Engineer: How does a binder cover a largely helical patch where aromatic and other oily side chains lie among charged ones? That is the problem posed by our target, a PemK/MazF family toxin from a type II toxin-antitoxin system of Campylobacter helveticus.

The target sequence: MSLNYNAIKQGDIWSIDFEPQVGEEITKVRPAVVIDIDDVGFRGVRMIVPITSWQKEFARYEWLLKLDDYKALGLNNLSCVNCHQVKSFSIQRFRKKIGELDFETLMQIHEKIVCMFHYDYSLIYEKL

The starting nanobody: QVQLQESGGGLVQPGGSLRLSCAASGRNFRIIPGSWFRQAPGKEREFVAVALKFTEKTFYADSVQGRFTVSRDDAKNTVYLQMNSLKPEDTAVYYCAILVIIDGKTLKDYWGQGTQVTVSS

Computed backbone of the complex, before any changes:
Amino acid sequence: MSLNYNAIKQGDIWSIDFEPQVGEEITKVRPAVVIDIDDVGFRGVRMIVPITSWQKEFARYEWLLKLDDYKALGLNNLSCVNCHQVKSFSIQRFRKKIGELDFETLMQIHEKIVCMFHYDYSLIYEKL
Amino acid sequence: QVQLQESGGGLVQPGGSLRLSCAASGRNFRIIPGSWFRQAPGKEREFVAVALKFTEKTFYADSVQGRFTVSRDDAKNTVYLQMNSLKPEDTAVYYCAILVIIDGKTLKDYWGQGTQVTVSS
């Protein structure tokens, strides 16, 4: 069954097939957050960050975002977003929509990703 | 609608200090980044400093690194700029700029009217 690219929205959580993989990449069907805007120009590919189970040792890693409200998000256990593991995947890997993040949580993911670059923050404002 | 009130500017001698404040008011909003810009007469507006909400990181223009400290008090919806070791080249109108989430879903930026800082003997 072909997945329509219009069914996938920024902030959605989908179960995604990560196989085949290389090295430390996630190797199974796992949940992930869609982080790119809905119309980048190449509609068959989306940018995602994976969701994994939370462990308390992870609190020291600033690129991980804990999801305390995991049940409302459709997740089975206390989880976190790995903002360092950005991937560009074909929509053909997408299996099932699990839930969606609120806008503020999505903004937090974006800020963590941008903090991994030397972004010029003066560019976020409209000119006077 | 969010409104900004800047304060703390003035005249100071070289080597002195000033603390600028930018208080935001309105309904059901949160400040995401809070920033300071400045503009000297005849020059383009330039970035000074930013305080991020979620990572709590701060960033500074090279010209003020080590002398200025940006901070925020989210309970008061206020962004601050502590300016130490002031130099004549710091003379400018200082503007607060914030990007806010309104009602948990709308992003909008707001700019203050500016406060004059003058550093001279």
């Amino acid at each position: 069954m072909s997945l329509n690219y219009n069914a996938i929205k920024q902030g959605d959580i989908w179960s995604i097939d990560f196989e085949p993989q290389v090295g430390e990449e996630i190797t199974k069907v796992r949940p992930a957050v869609v982080i790119d805007i809905d119309d980048v120009g190449f509609r068959g590919v989306r940018m995602i960050v994976p969701i994994t189970s939370w462990q308390k040792e992870f609190a020291r890693y600033e690129w991980l975002l804990k999801l305390d409200d995991y049940k409302a998000l459709g997740l089975n256990n206390l989880s976190c977003v790995n903002c360092h593991q950005v991937k560009s995947f074909s929509i053909q890997r997408f299996r099932k929509k699990i839930g969606e993040l609120d806008f503020e949580t999505l903004m937090q993911i974006h800020e963590k990703i941008v903090c991994m670059f030397h972004y010029d923050y003066s560019l976020i404002y409209e000119k006077l | 609608q969010v409104q900004l009130q800047e304060s703390g500017g003035g005249l100071v001698q070289p080597g002195g200090s000033l603390r600028l404040s930018c208080a935001a008011s309105g309904r059901n909003f949160r400040i995401i980044p809070g920033s300071w810009f400045r503009q000297a007469p005849g020059k383009e507006r330039e970035f000074v400093a930013v305080a991020l909400k979620f990572t709590e990181k701060t960033f500074y223009a090279d010209s003020v690194q080590g002398r200025f400290t940006v901070s925020r008090d989210d309970a008061k919806n206020t962004v601050y700029l502590q300016m130490n070791s002031l130099k004549p080249e710091d003379t400018a109108v200082y503007y607060c700029a914030i990007l806010v989430i309104i009602d948990g879903k709308t992003l909008k930026d707001y700019w203050g009217q500016g406060t004059q800082v003058t550093v001279s003997s």

Analyst: Every structure and every effect on binding here is computed, not measured. Numbering runs sequentially along each chain, without an antibody scheme. Edits are always to the nanobody, and each is judged against the working design, the best so far.

Engineer: CDR3's Gly104 only grazes target Phe103. If I drop histidine in place of Gly104 from the panel, do I miss a better binder?

Analyst: No, drop it; predicted binding declines. The design has no reliable placement on the target, so contacts cannot explain why.

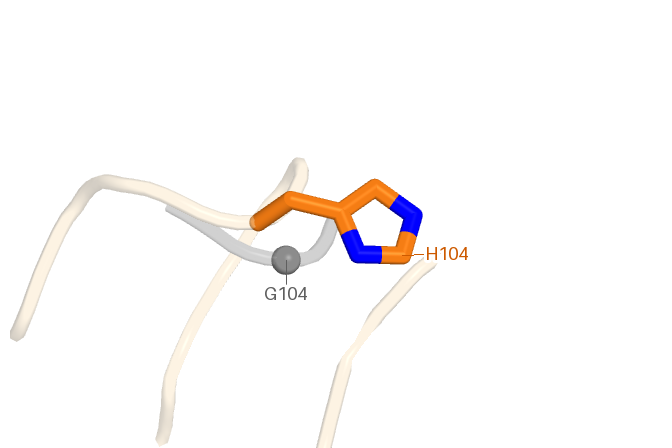
Histidine in place of Gly104, with old side chains gray, new ones orange and target residues blue, though none is near enough to appear here. In every panel, a dashed line is a polar contact in that particular model; some don't hold up in repeat predictions, and the text doesn't count them.

Engineer: Thr106, also in CDR3, has no lasting target contact. How does alanine in place of Thr106 compare?

Analyst: It outperforms the working design in predicted affinity and is carried forward. Alanine just brushes target Phe103, but binder Leu107 gains packing against target Met107, while binder Trp111 leaves target Leu128. The benefit may be indirect, through how the loop settles.

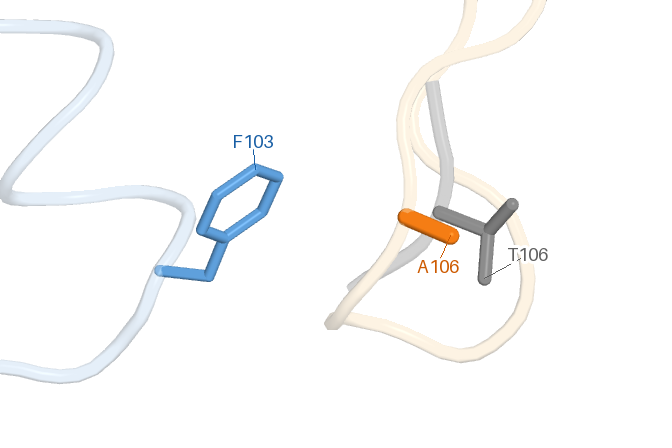
Alanine in place of Thr106, beside target Phe103.

Engineer: CDR2's Phe54 lies against target Glu104, Met107, Gln108 and Glu111, with a backbone hydrogen bond to the last. Is glycine in place of Phe54 worse?

Analyst: Yes, predicted binding is far worse, and no dependable pose emerges. Glycine probably costs both the ring's broad cover of the helix and some loop stiffness.

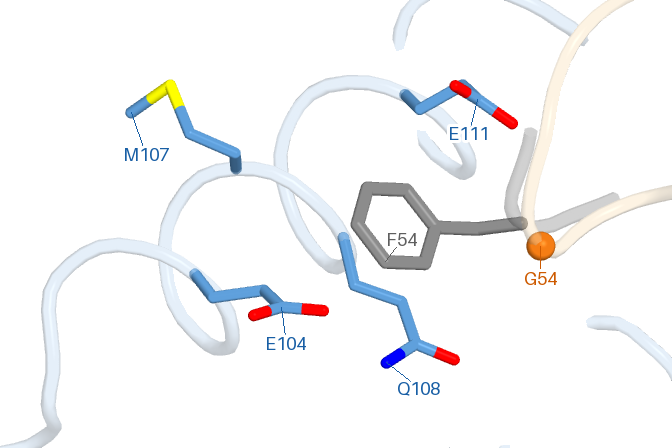
Glycine in place of Phe54, overlaid on the earlier pose with target Glu104, Met107, Gln108 and Glu111.

Engineer: CDR1's Ser35 touches and hydrogen-bonds to target Tyr125. True or false: aspartate in place of Ser35 binds about equally?

Analyst: False; it is predicted to bind far worse. The complex is too uncertain to read, but burying a negative charge beside that ring would plausibly be costly, since a carboxylate gives up its water reluctantly.

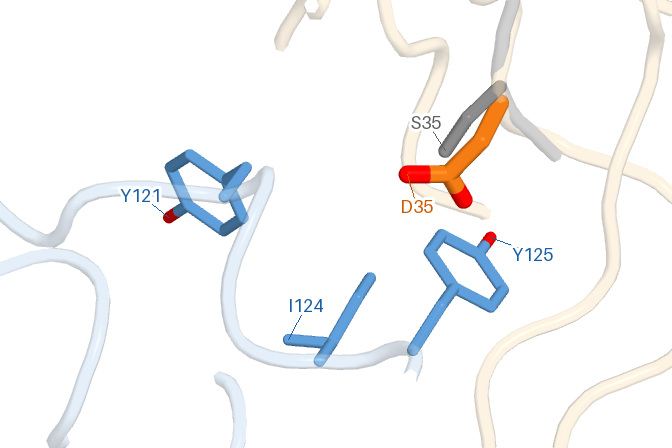
Aspartate in place of Ser35, overlaid on the earlier pose with target Tyr121, Ile124 and Tyr125.

Engineer: Pro33 in CDR1 rests on target Ile124. Does leucine in place of Pro33 improve binding?

Analyst: Yes, predicted binding improves, and leucine joins the working design. It keeps target Ile124 and reaches Tyr121 too, while binder Arg45 picks up target Leu128. A longer oily side chain seems to suit this hydrophobic patch, though removing proline may also relax the backbone.

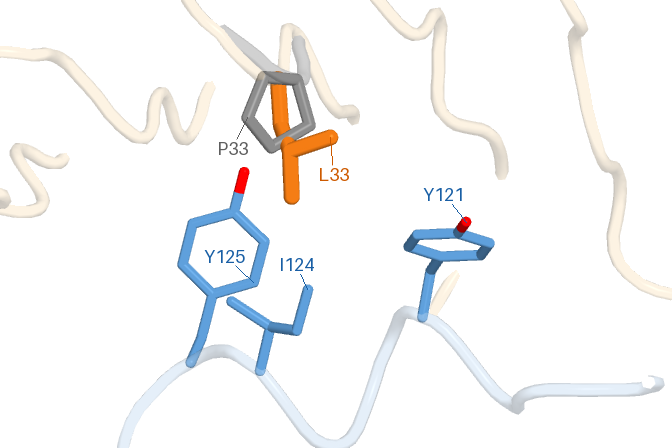
Leucine in place of Pro33, with target Tyr121, Ile124 and Tyr125.

Engineer: Our Ala106 hardly reaches target Phe103. Would I regret ordering arginine in place of Ala106?

Analyst: Not really; expected binding is about the same, so alanine stays. Arginine makes equally little contact. Since such different residues serve alike, the earlier gain may come from losing threonine's branched side chain.

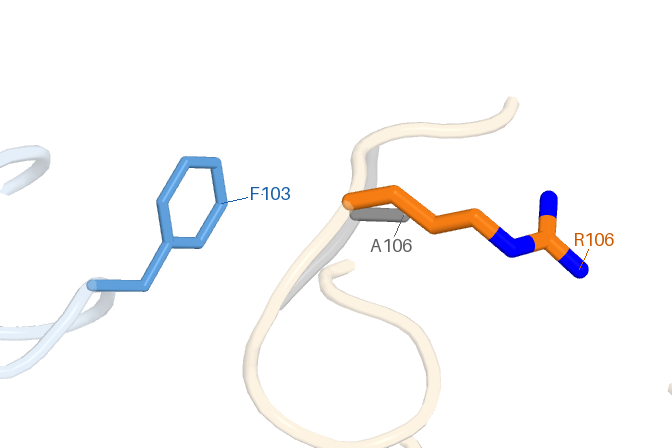
Arginine in place of Ala106, beside target Phe103.

Engineer: CDR2's Val50 and Phe59 both press against target Tyr121. I'm tempted to skip the design with alanine in place of Val50 and glycine in place of Phe59. Would I miss a better binder?

Analyst: No, skip it; computed binding falls sharply. Both replacements scarcely reach Tyr121. Binder Leu33, Phe37 and Asp109 also lose their packing against target Tyr121, Ser122 and Tyr125, respectively. Uncovering Tyr121 likely loosens the surrounding interface, but neither edit can be blamed alone.

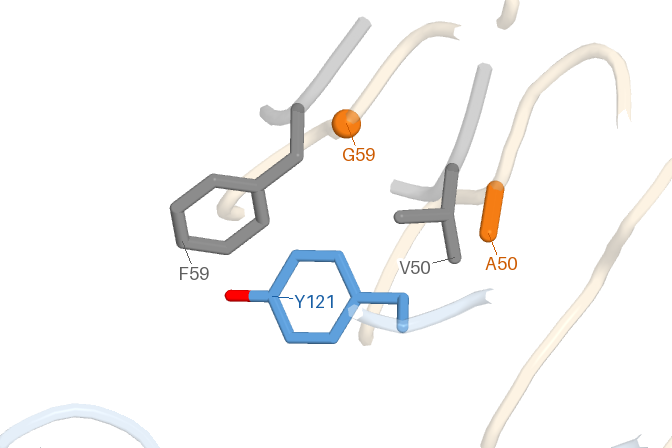
Alanine in place of Val50 and glycine in place of Phe59, around target Tyr121.

Engineer: Back to our Gly104, which skims target Phe103. How does arginine in place of Gly104 compare with the working design?

Analyst: Predicted affinity matches closely, and glycine remains. Arginine also only skims that ring. Its tolerance suggests that bulk alone does not explain the histidine result.

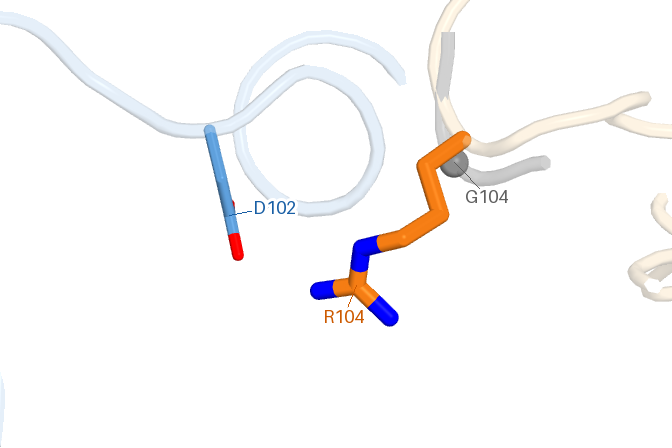
Arginine in place of Gly104, near target Asp102.

Engineer: CDR1's Arg30 forms a salt bridge with target Glu104, and CDR3's Ile98 lightly touches target Tyr125. Is tyrosine in place of Arg30, together with leucine in place of Ile98, worse?

Analyst: Yes, modelled binding is worse, so neither is kept. The new tyrosine hydrogen-bonds to Glu104 and leans against it, while the leucine remains marginal. Trading a charge pair for a neutral contact could be the cost, although the leucine may contribute.

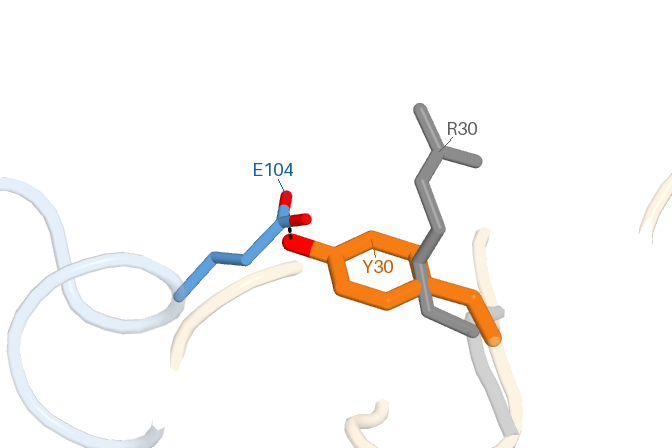
Tyrosine in place of Arg30, beside target Glu104.

Engineer: Ile32 in CDR1 makes glancing contact with target Glu111. Claim: leucine in place of Ile32 binds about equally. True or false?

Analyst: True, as predicted here; isoleucine stays. Leucine settles against target Met107, and binder Asp109 meets target Glu126. Added contacts need not help, and that second one brings two acids together.

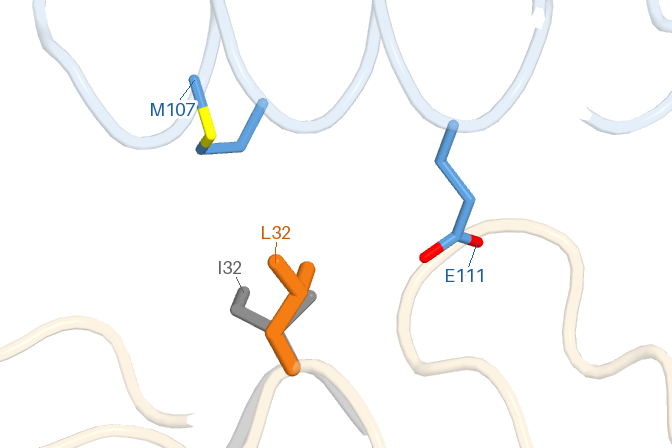
Leucine in place of Ile32, with target Met107 and Glu111.

Engineer: CDR3's Leu107 nestles against target Phe103 and Met107. Does phenylalanine in place of Leu107 improve binding?

Analyst: No, predicted binding declines. The ring keeps both partners, but binder Ile101 loses its packing against target Glu104 and Met107. The larger side chain may crowd its neighbor off the helix.

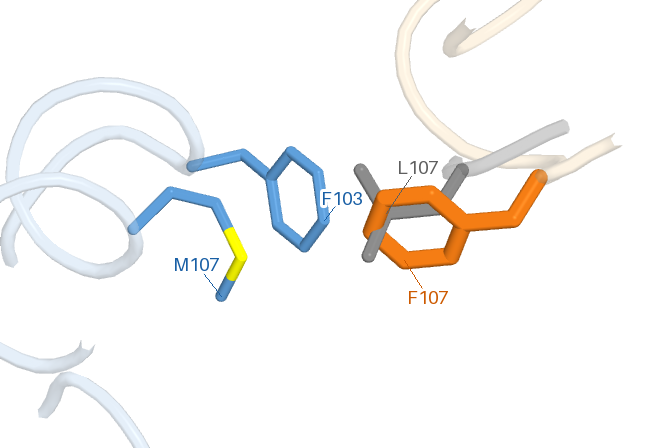
Phenylalanine in place of Leu107, with target Phe103 and Met107.

Engineer: Ala97 in CDR3 meets target Tyr125 through packing and a backbone hydrogen bond. Is isoleucine in place of Ala97 an order I'd regret?

Analyst: Not really; computed binding is essentially unchanged, and alanine is retained. Isoleucine touches Tyr125 without that bond. Binder Ser35 loses its bond and packing there too, and binder Phe37 leaves target Ser122. Extra oily surface may offset those losses, which suggests these hydrogen bonds are not indispensable.

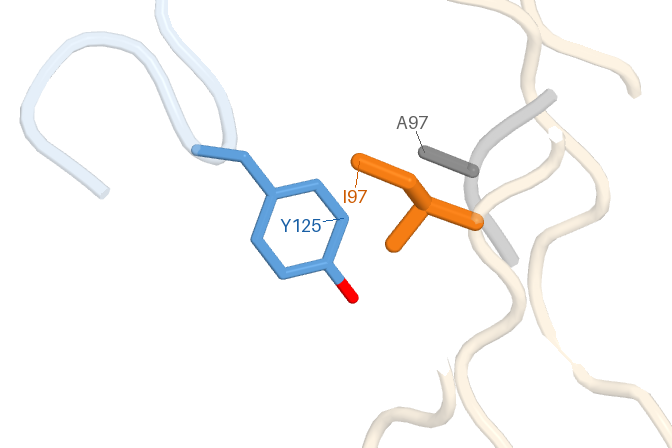
Isoleucine in place of Ala97, beside target Tyr125.

Engineer: CDR2's Leu52 sits against target Glu111 and Tyr121. Is phenylalanine in place of Leu52 a better binder that I'd miss by dropping it?

Analyst: No, drop it; expected binding declines. The ring adds target Cys115 to those partners, and binder Phe47 gains target Tyr121 while binder Leu33 loses it. The extra bulk probably rearranges packing that already fits.

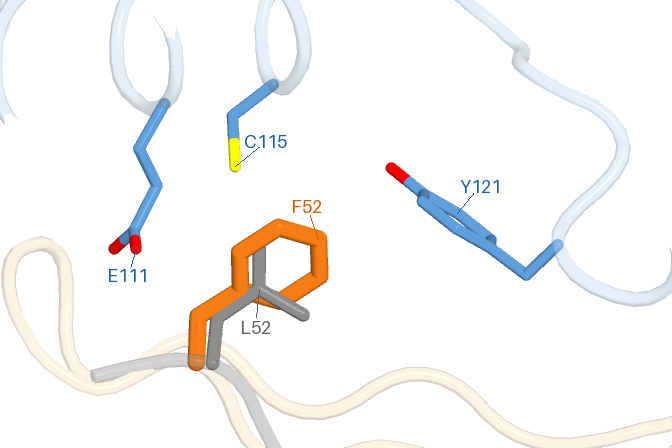
Phenylalanine in place of Leu52, with target Glu111, Cys115 and Tyr121.

Engineer: Our Ser35 still touches and hydrogen-bonds to target Tyr125, and CDR3's Leu99 covers target Ile124 and Tyr125. How does asparagine in place of Ser35, with aspartate in place of Leu99, compare?

Analyst: It falls far short of the working design in predicted affinity, with no trustworthy bound arrangement. Aspartate would put charge against an oily surface, and asparagine may overfill serine's space. Either or both could be responsible.

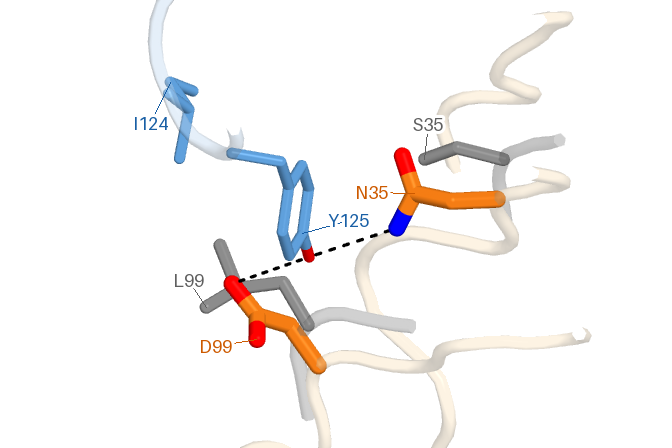
Asparagine in place of Ser35 and aspartate in place of Leu99, with target Ile124 and Tyr125.

Engineer: Our Val50 rests on target Tyr121, while our Ile98 only brushes target Tyr125. Is isoleucine in place of Val50, plus threonine in place of Ile98, worse?

Analyst: No, predicted binding is better, and both edits are carried forward. The isoleucine still rests on Tyr121, and the threonine hardly meets Tyr125. Binder Leu33, Ser35 and Phe37 lose packing against target Tyr121, Tyr125 and Ser122, respectively, so the contacts offer no clear explanation. Isoleucine may fill its space better, but the two edits' effects cannot be separated.

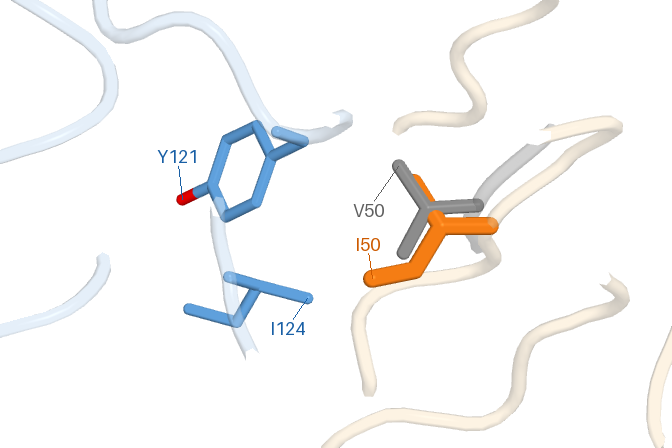
Isoleucine in place of Val50, with target Tyr121 and Ile124.

Engineer: Which design comes out best overall?

Analyst: That one, carrying Leu33, Ile50, Thr98 and Ala106. It is predicted to bind far better than the start, with moderate confidence in the modelled interface.

Its sequence: QVQLQESGGGLVQPGGSLRLSCAASGRNFRIILGSWFRQAPGKEREFVAIALKFTEKTFYADSVQGRFTVSRDDAKNTVYLQMNSLKPEDTAVYYCATLVIIDGKALKDYWGQGTQVTVSS

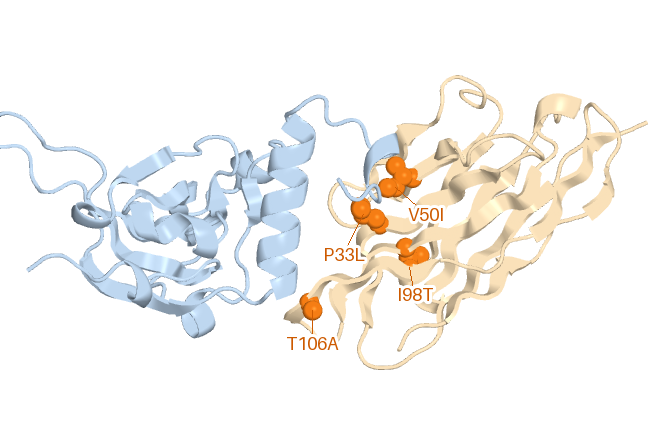
The whole final complex, with the target pale blue, the binder pale orange and side chains that differ from the start as orange spheres.

Engineer: What does this target want from a binder?

Analyst: The predictions favor fitted hydrophobic cover around target Tyr121 and Ile124, supplied by the binder's aliphatic Leu33, Ile50 and Leu52 and aromatic Phe59. Around target Tyr125, they favor keeping the binder's small, neutral Ser35 and oily Leu99, alongside framework Phe37 and Trp111.

Along the helix bearing target Phe103, Met107 and Glu111, they favor an aromatic ring at binder position 54, and leucine at 107 beside Ile101. Polar contacts complete the modelled interface: binder Thr55 hydrogen-bonds to target Glu111, while binder Arg30 and Lys57 pair with target Glu104 and Glu62, though no design isolates their value. At the binder's periphery, position 106 does better with alanine or arginine than threonine, and 104 with glycine or arginine than histidine.

The predictions argue against stripping the cover from the helix or target Tyr121, introducing acids beside target Tyr125, and enlarging binder Leu52 or Leu107 to phenylalanine.